Designing a minibinder for a Nostoc calcium-binding protein

The target, a calcium-binding protein from Nostoc: MCQLRKSCQLNYKFIEQLYISGTADDDNIVGSNGNDTLSGGYGGNDILTGGNGNDTFAFDDYNEGIARVDDFNATNELIQVSAIGFGGGLSSGTLKATQFTLGTSAITSKERFIYNSATGGLFFDLDGSASGFTQVQFAQLSTGLSLTNNNFVVG

The starting binder, 64 residues long: QFNINIPAGPPLRVIFKTKDKDLPVFIKKNSDGSYTLRREGSSKDYVFDTFEELREKINELLNQ

Here is the predicted structure of the unmutated complex.
């Protein structure tokens, strides 16, 4: 075991980011002080805590339970969603403003993501205000966040 | 240095990213409190009694 001598400290690599993914079970994932990407993986009700830094919380689809994100910061942090896994006509890049709304449900047929600031719930709706799909909660954030479409990146 | 919470149970997939390289690994906390580390794509497991020993191994691998 290397003692904390000056030469050993000079050999430490700076870790700029972590990508941390759970597996199939319920996971409790805490990021580092860097800019991390956290995913609960497939399945389970996961708890994700980004820690310091500008973190990204990644979701492969909406049918894998509800991930709780304990410390989302709407100023600088991102929610990444898979275009293939979510469907609904998502295009790579920043989520279109027409595809996001605040409130309890979609108001137009174009909205796909709904954030309920009173409860903290984050929902996906495949067809927006149309009646063919019942919106599904895939994440639980804090209440009262100033979330916008710019907090979402489609990958 | 890094500090991550590794819960007992199934392994987590972790990618340590530096300016020079990425190091993808699986890390598991065993029921006896030890840690198992495996590089992605490898069949070799490393087992450590403490998180500090795990941290030192990660740093060693990042410097290779």
């Amino acid at each position: 075991m290397c003692q904390l001598r000056k030469s050993c400290q000079l050999n430490y690599k700076f870790i700029e980011q972590l990508y941390i993914s759970g597996t199939a079970d319920d996971d409790n994932i805490v990021g580092s002080n860097g800019n991390d990407t956290l995913s609960g993986g497939y399945g389970g009700n996961d708890i994700l805590t980004g820690g310091n830094g500008n973190d990204t919380f990644a979701f492969d689809d909406y049918n894998e339970g509800i991930a709780r994100v304990d410390d989302f910061n709407a100023t600088n942090e991102l929610i990444q969603v898979s275009a293939i896994g979510f469907g609904g006509g998502l295009s790579s890049g920043t989520l279109k403003a027409t595809q996001f709304t605040l409130g309890t449900s979609a108001i137009t047929s174009k909205e796909r993501f709904i954030y309920n600031s009173a409860t903290g719930g984050l929902f996906f709706d495949l067809d927006g205000s149309a009646s063919g799909f019942t919106q599904v909660q895939f994440a639980q954030l804090s209440t009262g966040l100033s979330l916008t479409n710019n907090n979402f990146v489609v990958g | 240095q890094f500090n991550i919470n590794i819960p007992a149970g199934p392994p987590l997939r972790v990618i340590f990213k530096t300016k020079d390289k990425d190091l993808p690994v699986f890390i598991k906390k065993n029921s006896d409190g030890s840690y198992t580390l495996r590089r992605e794509g490898s069949s070799k497991d490393y087992v450590f009694d403490t998180f500090e020993e795990l941290r030192e191994k990660i740093n060693e691998l990042l410097n290779q």

The site runs from target N11 to N33. It includes a loop carrying Y12, K13 and I15, a strand from E16 to G22, a loop with T23 and A24, and a short strand from N28 to V30 leading into another loop. All structures and binding effects described here are computed, and none is measured.

Variant 1: what happens with F2D in a loop of the binder and V14W in its first strand?

Result: The pair comes out behind the starting design in the prediction. Neither design settles into a reliable position on the target, so contacts cannot explain the difference.

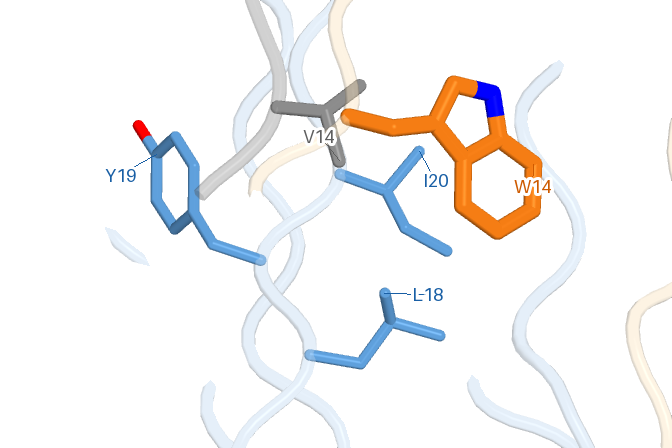
Binder swap V14W, with the old side chain gray, the new one orange, and target L18, Y19 and I20 blue. Each close-up shows one of several predicted models, with close polar atoms joined by dashes; the text follows the consensus of the predictions, so the two can differ.

Variant 2: what does F16S do in the binder's first strand?

Result: It makes a poorer predicted binder. A large aromatic ring gives way to a small polar group, but with the binding arrangement still uncertain, no particular contact can be blamed.

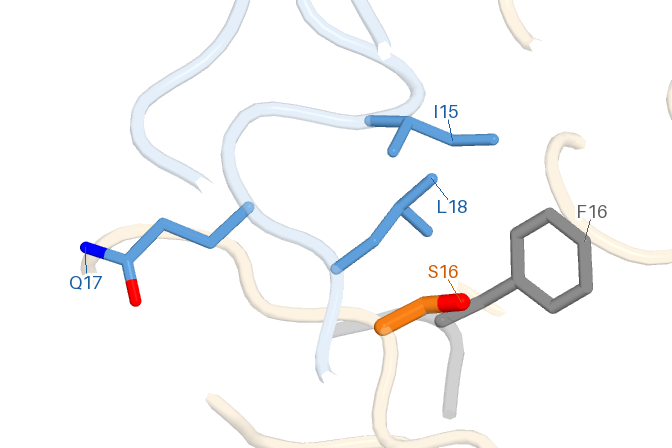
Binder swap F16S with target I15, Q17 and L18.

Variant 3: how do the loop swaps N5V and P11S fare with K17D in the first strand?

Result: Together they come out behind in the prediction. They remove an amide, replace a rigid proline and reverse a charge, and there is no dependable complex in which to judge these changes.

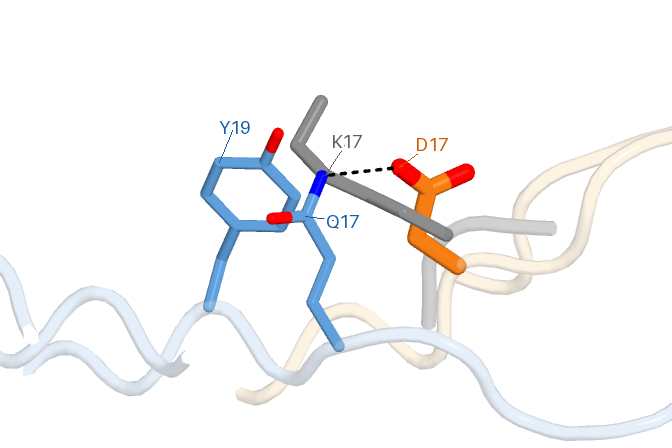
Binder swap K17D with target Q17 and Y19.

Variant 4: what about E52L in the binder's helix?

Result: Predicted binding is about the same. Trading an acid for a hydrophobic side chain leaves the binder's placement unresolved, and the swap is not kept.

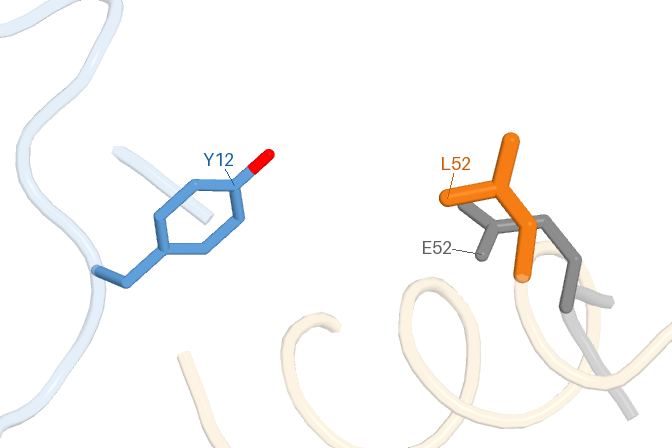
Binder swap E52L with target Y12.

Variant 5: what comes of N5L in a loop, I15M in the first strand and E53F in the helix?

Result: This is a poorer predicted binder than the start. All three new side chains are hydrophobic, but no trustworthy interface emerges to show which matters.

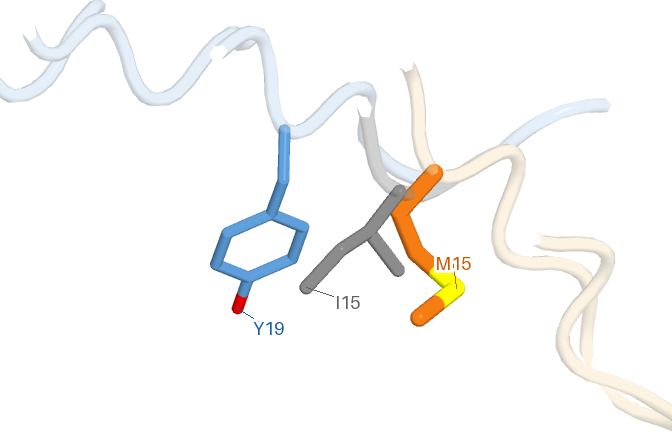
Binder swap I15M with target Y19.

Variant 6: how does I15W fare alone in the first strand?

Result: It comes out behind in the prediction, so the start remains the running best. Tryptophan is bulkier than isoleucine and less inclined to form strands, though without a settled interface either explanation is a guess.

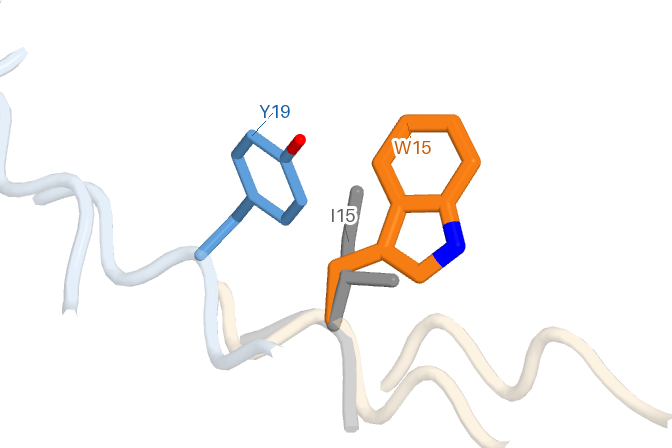
Binder swap I15W with target Y19.

Variant 7: what does N59Q do in the helix?

Result: It comes out ahead in the prediction and becomes the running best. The binder now takes a well-defined position, with its Q59 lying against target Y12 and hydrogen bonding to the backbone of target K13. Glutamine carries the same amide as asparagine on a chain one carbon longer, and that reach plausibly lets it anchor the helix to this target loop.

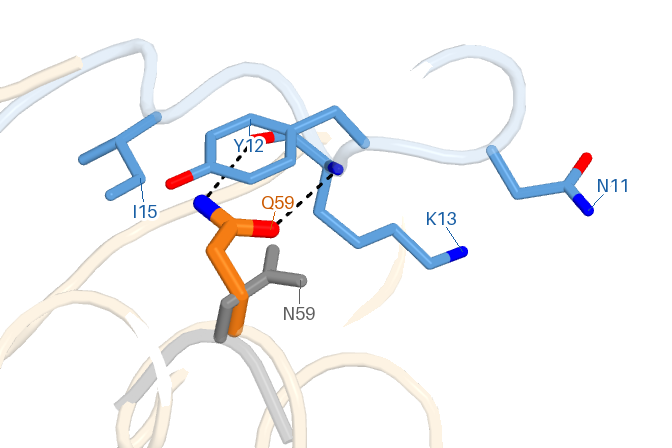
Binder swap N59Q with target N11, Y12, K13 and I15.

Variant 8: what happens with Q1S and K19D in loops, plus F16Y in the first strand?

Result: The prediction is about level, and the running best stands. Binder position 1 gives up target Y12 and only grazes target N33, while Y16 rests on target I15 and L18 as phenylalanine did. Binder K19 only brushed target E16, whereas D19 hydrogen bonds to it through its backbone but brings two negative charges together. Elsewhere, binder F2 gains target L18 and S32, and binder N63 shifts its packing from target K13 to N11. The gains and losses may cancel.

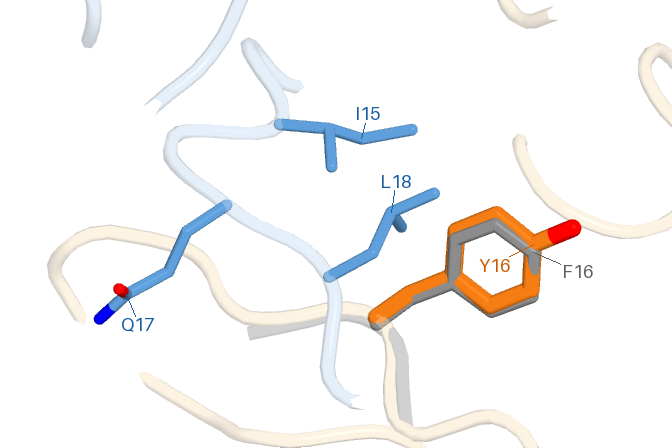
Binder swap F16Y with target I15, Q17 and L18.

Variant 9: what about I4L in the binder's opening loop?

Result: This is a far better predicted binder and the new running best. Isoleucine touched target L18, and leucine reaches both L18 and G31. Further off, binder P10 meets target A24, binder F26 meets target T23, and the backbone of binder P11 hydrogen bonds to T23. Leucine is the same size as isoleucine but branches farther from the backbone, a shape that may let the whole binder seat more closely.

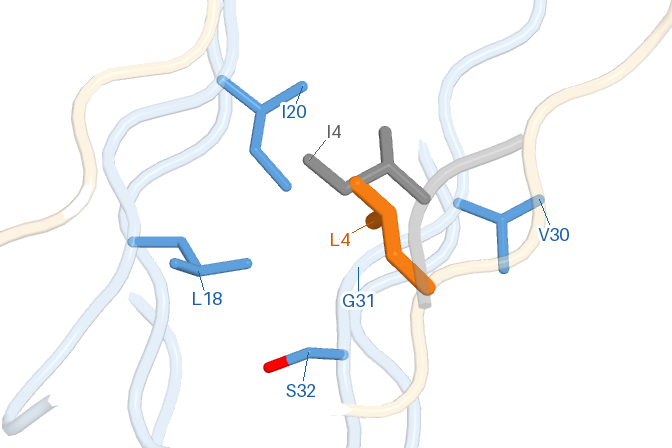
Binder swap I4L with target L18, I20, V30, G31 and S32.

Variant 10: how does Q59E fare in the helix?

Result: It comes out far behind in the prediction. Binder Q59 hydrogen bonded to the backbone of target K13, and with glutamate the binder has no reliable placement at all. Glutamate has nearly the same shape but is charged and lacks the amide's hydrogen bond donor, which suggests that the neutral amide matters as well as the length.

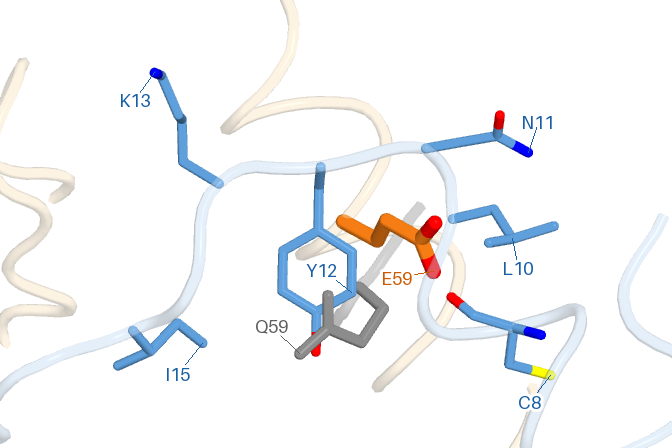
Binder swap Q59E with target residues including N11, Y12, K13 and I15.

Variant 11: what comes of P10T and P11Q in the opening loop, with Q59I in the helix?

Result: The three make a much poorer predicted binder. Before, binder P10 touched target A24, the P11 backbone bonded to target T23, and Q59 bonded to the target K13 backbone. Now the whole arrangement is uncertain. Isoleucine's side chain cannot hydrogen bond, and losing the prolines may loosen the loop, but these effects are not separated.

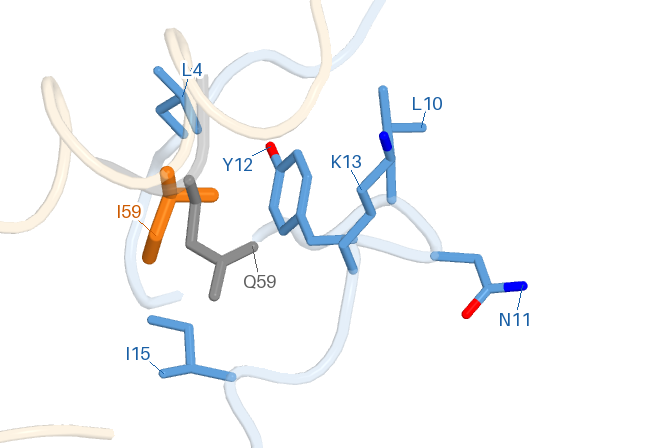
Binder swap Q59I with target residues including N11, Y12, K13 and I15.

Variant 12: what happens with V14A in the first strand, K19R in the following loop and Q59E in the helix?

Result: The variant lands far behind in the prediction. In the running best, binder V14 rests on target I20, the K19 backbone bonds to target E16, and Q59 bonds to the target K13 backbone. Here no dependable complex remains. Q59E alone already has this effect, so little can be learned about the other two swaps.

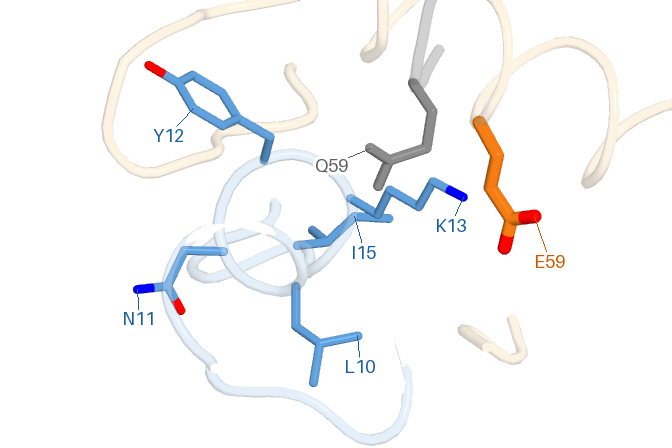
Binder swap Q59E with target L10, N11, Y12, K13 and I15.

Variant 13: what do N5K in the opening loop and V14I in the first strand do?

Result: They give a better predicted binder, and both join the running best. Binder I14 keeps valine's contact with target I20, while K5 only skims target V30, where asparagine sat more closely. Isoleucine's extra carbon may improve the hydrophobic fit against I20, though neither swap is tested alone.

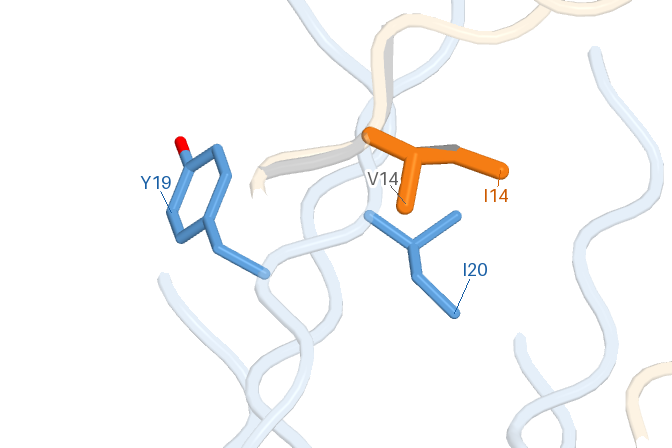
Binder swap V14I with target Y19 and I20.

Variant 14: what about N3D in the opening loop?

Result: Predicted binding hardly moves, and the running best stays as it is. Binder N3 lightly brushes target S32 and N33, and D3 does the same while also grazing target G31. So loose a contact probably leaves the added charge little to affect.

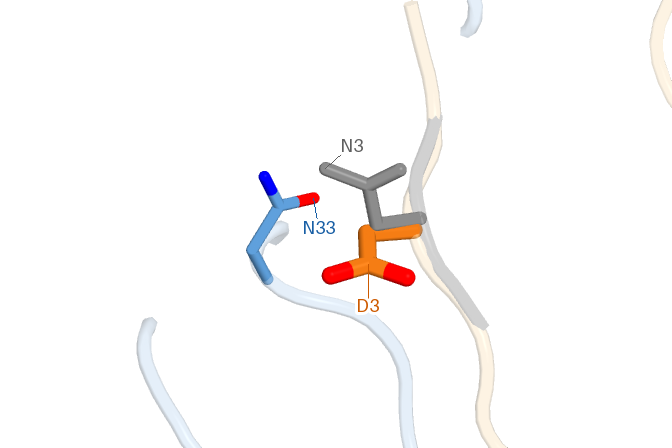
Binder swap N3D with target N33.

Variant 15: how do K57F, Q59E and N63L, all in the helix, fare together?

Result: They come out far behind in the prediction. Binder position 57 makes no lasting target contact either way. E59 loses glutamine's packing against target Y12 and K13 and its bond to the K13 backbone. Binder L63 touches target Y12, but gives up asparagine's bond to the target N11 backbone and its contact with K13. Binder L4 also leaves target G31, and binder D20 loses its salt bridge to target K13. Q59E could account for the drop, leaving the cost of the others unknown.

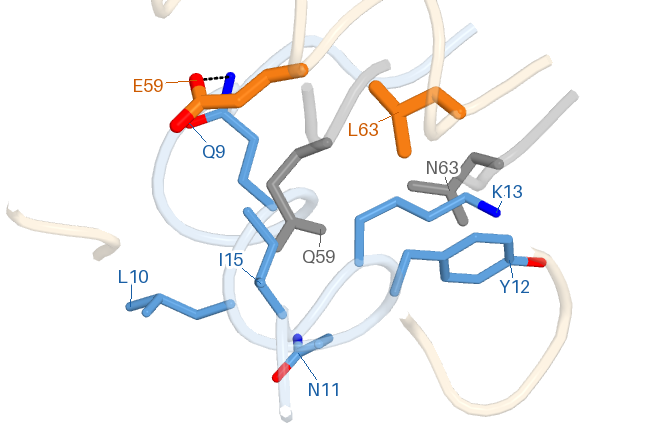
Binder swaps N63L and Q59E with target residues including N11, Y12 and K13.

Variant 16: what comes of N3D and P7F in the opening loop, with F48L in the fourth strand?

Result: The combination comes out ahead in the prediction, and all three swaps are kept. Binder P7 scarcely reached target N28, whereas F7 lies against both N28 and V30. Binder position 3 still just brushes target S32 and N33, and position 48 has no consistent target contact before or after. Since N3D alone changes little, the ring's broader packing is the likeliest cause, but an effect of F48L through the binder's fold cannot be excluded.

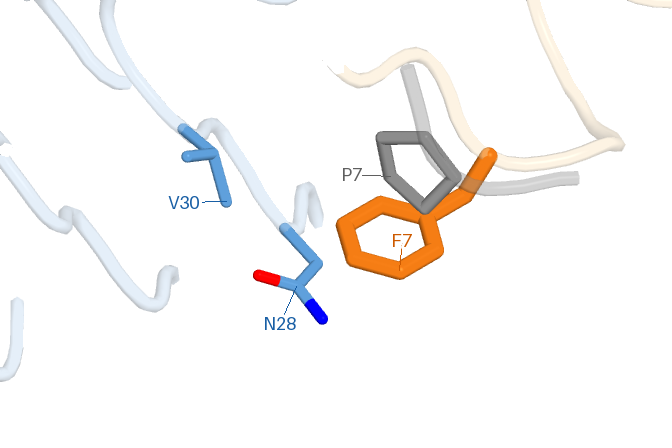
Binder swap P7F with target N28 and V30.

Variant 16 is the best overall and a far better predicted binder than the start, with a confidently modelled interface. It carries N3D, I4L, N5K, P7F, V14I, F48L and N59Q.

Its sequence: QFDLKIFAGPPLRIIFKTKDKDLPVFIKKNSDGSYTLRREGSSKDYVLDTFEELREKIQELLNQ

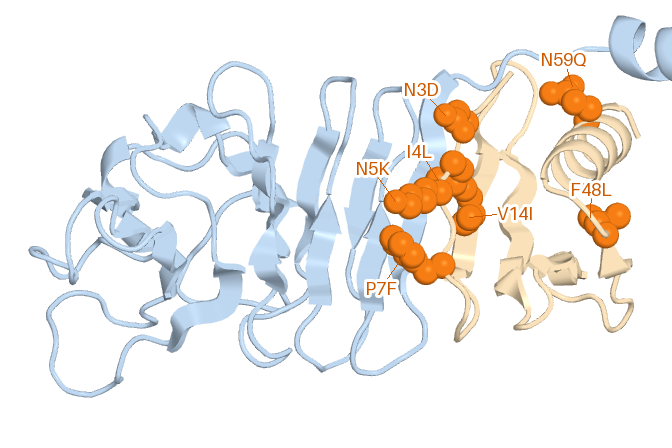
The whole final complex, with the target pale blue, the binder pale orange, and side chains that differ from the start as orange spheres.

What does this target want from a binder? The predictions favor glutamine at binder position 59, where a long, neutral amide reaches the target K13 backbone and lies against Y12. Around it, binder N63 bonds to the target N11 backbone, L62 rests on target K13 and I15, and D20 pairs its charge with target K13.

They also favor hydrophobic side chains of suitable shape along the target's strands. The clearest case is leucine at binder position 4, against target L18, G31 and S32. Isoleucine at 14, on target I20, and phenylalanine at 7, on target N28 and V30, are supported only in combination with other swaps. In the modelled interface, binder R13, I15 and K17 pair backbone to backbone with the target strand from E16 to S21, while binder F16 covers target I15 and L18.

The predictions argue most strongly against glutamate at binder position 59. Asparagine there is also disfavored, and isoleucine is suspect, though tried only in combination. They likewise disfavor serine at binder position 16 and tryptophan at 15, both tested before the binder had a settled position.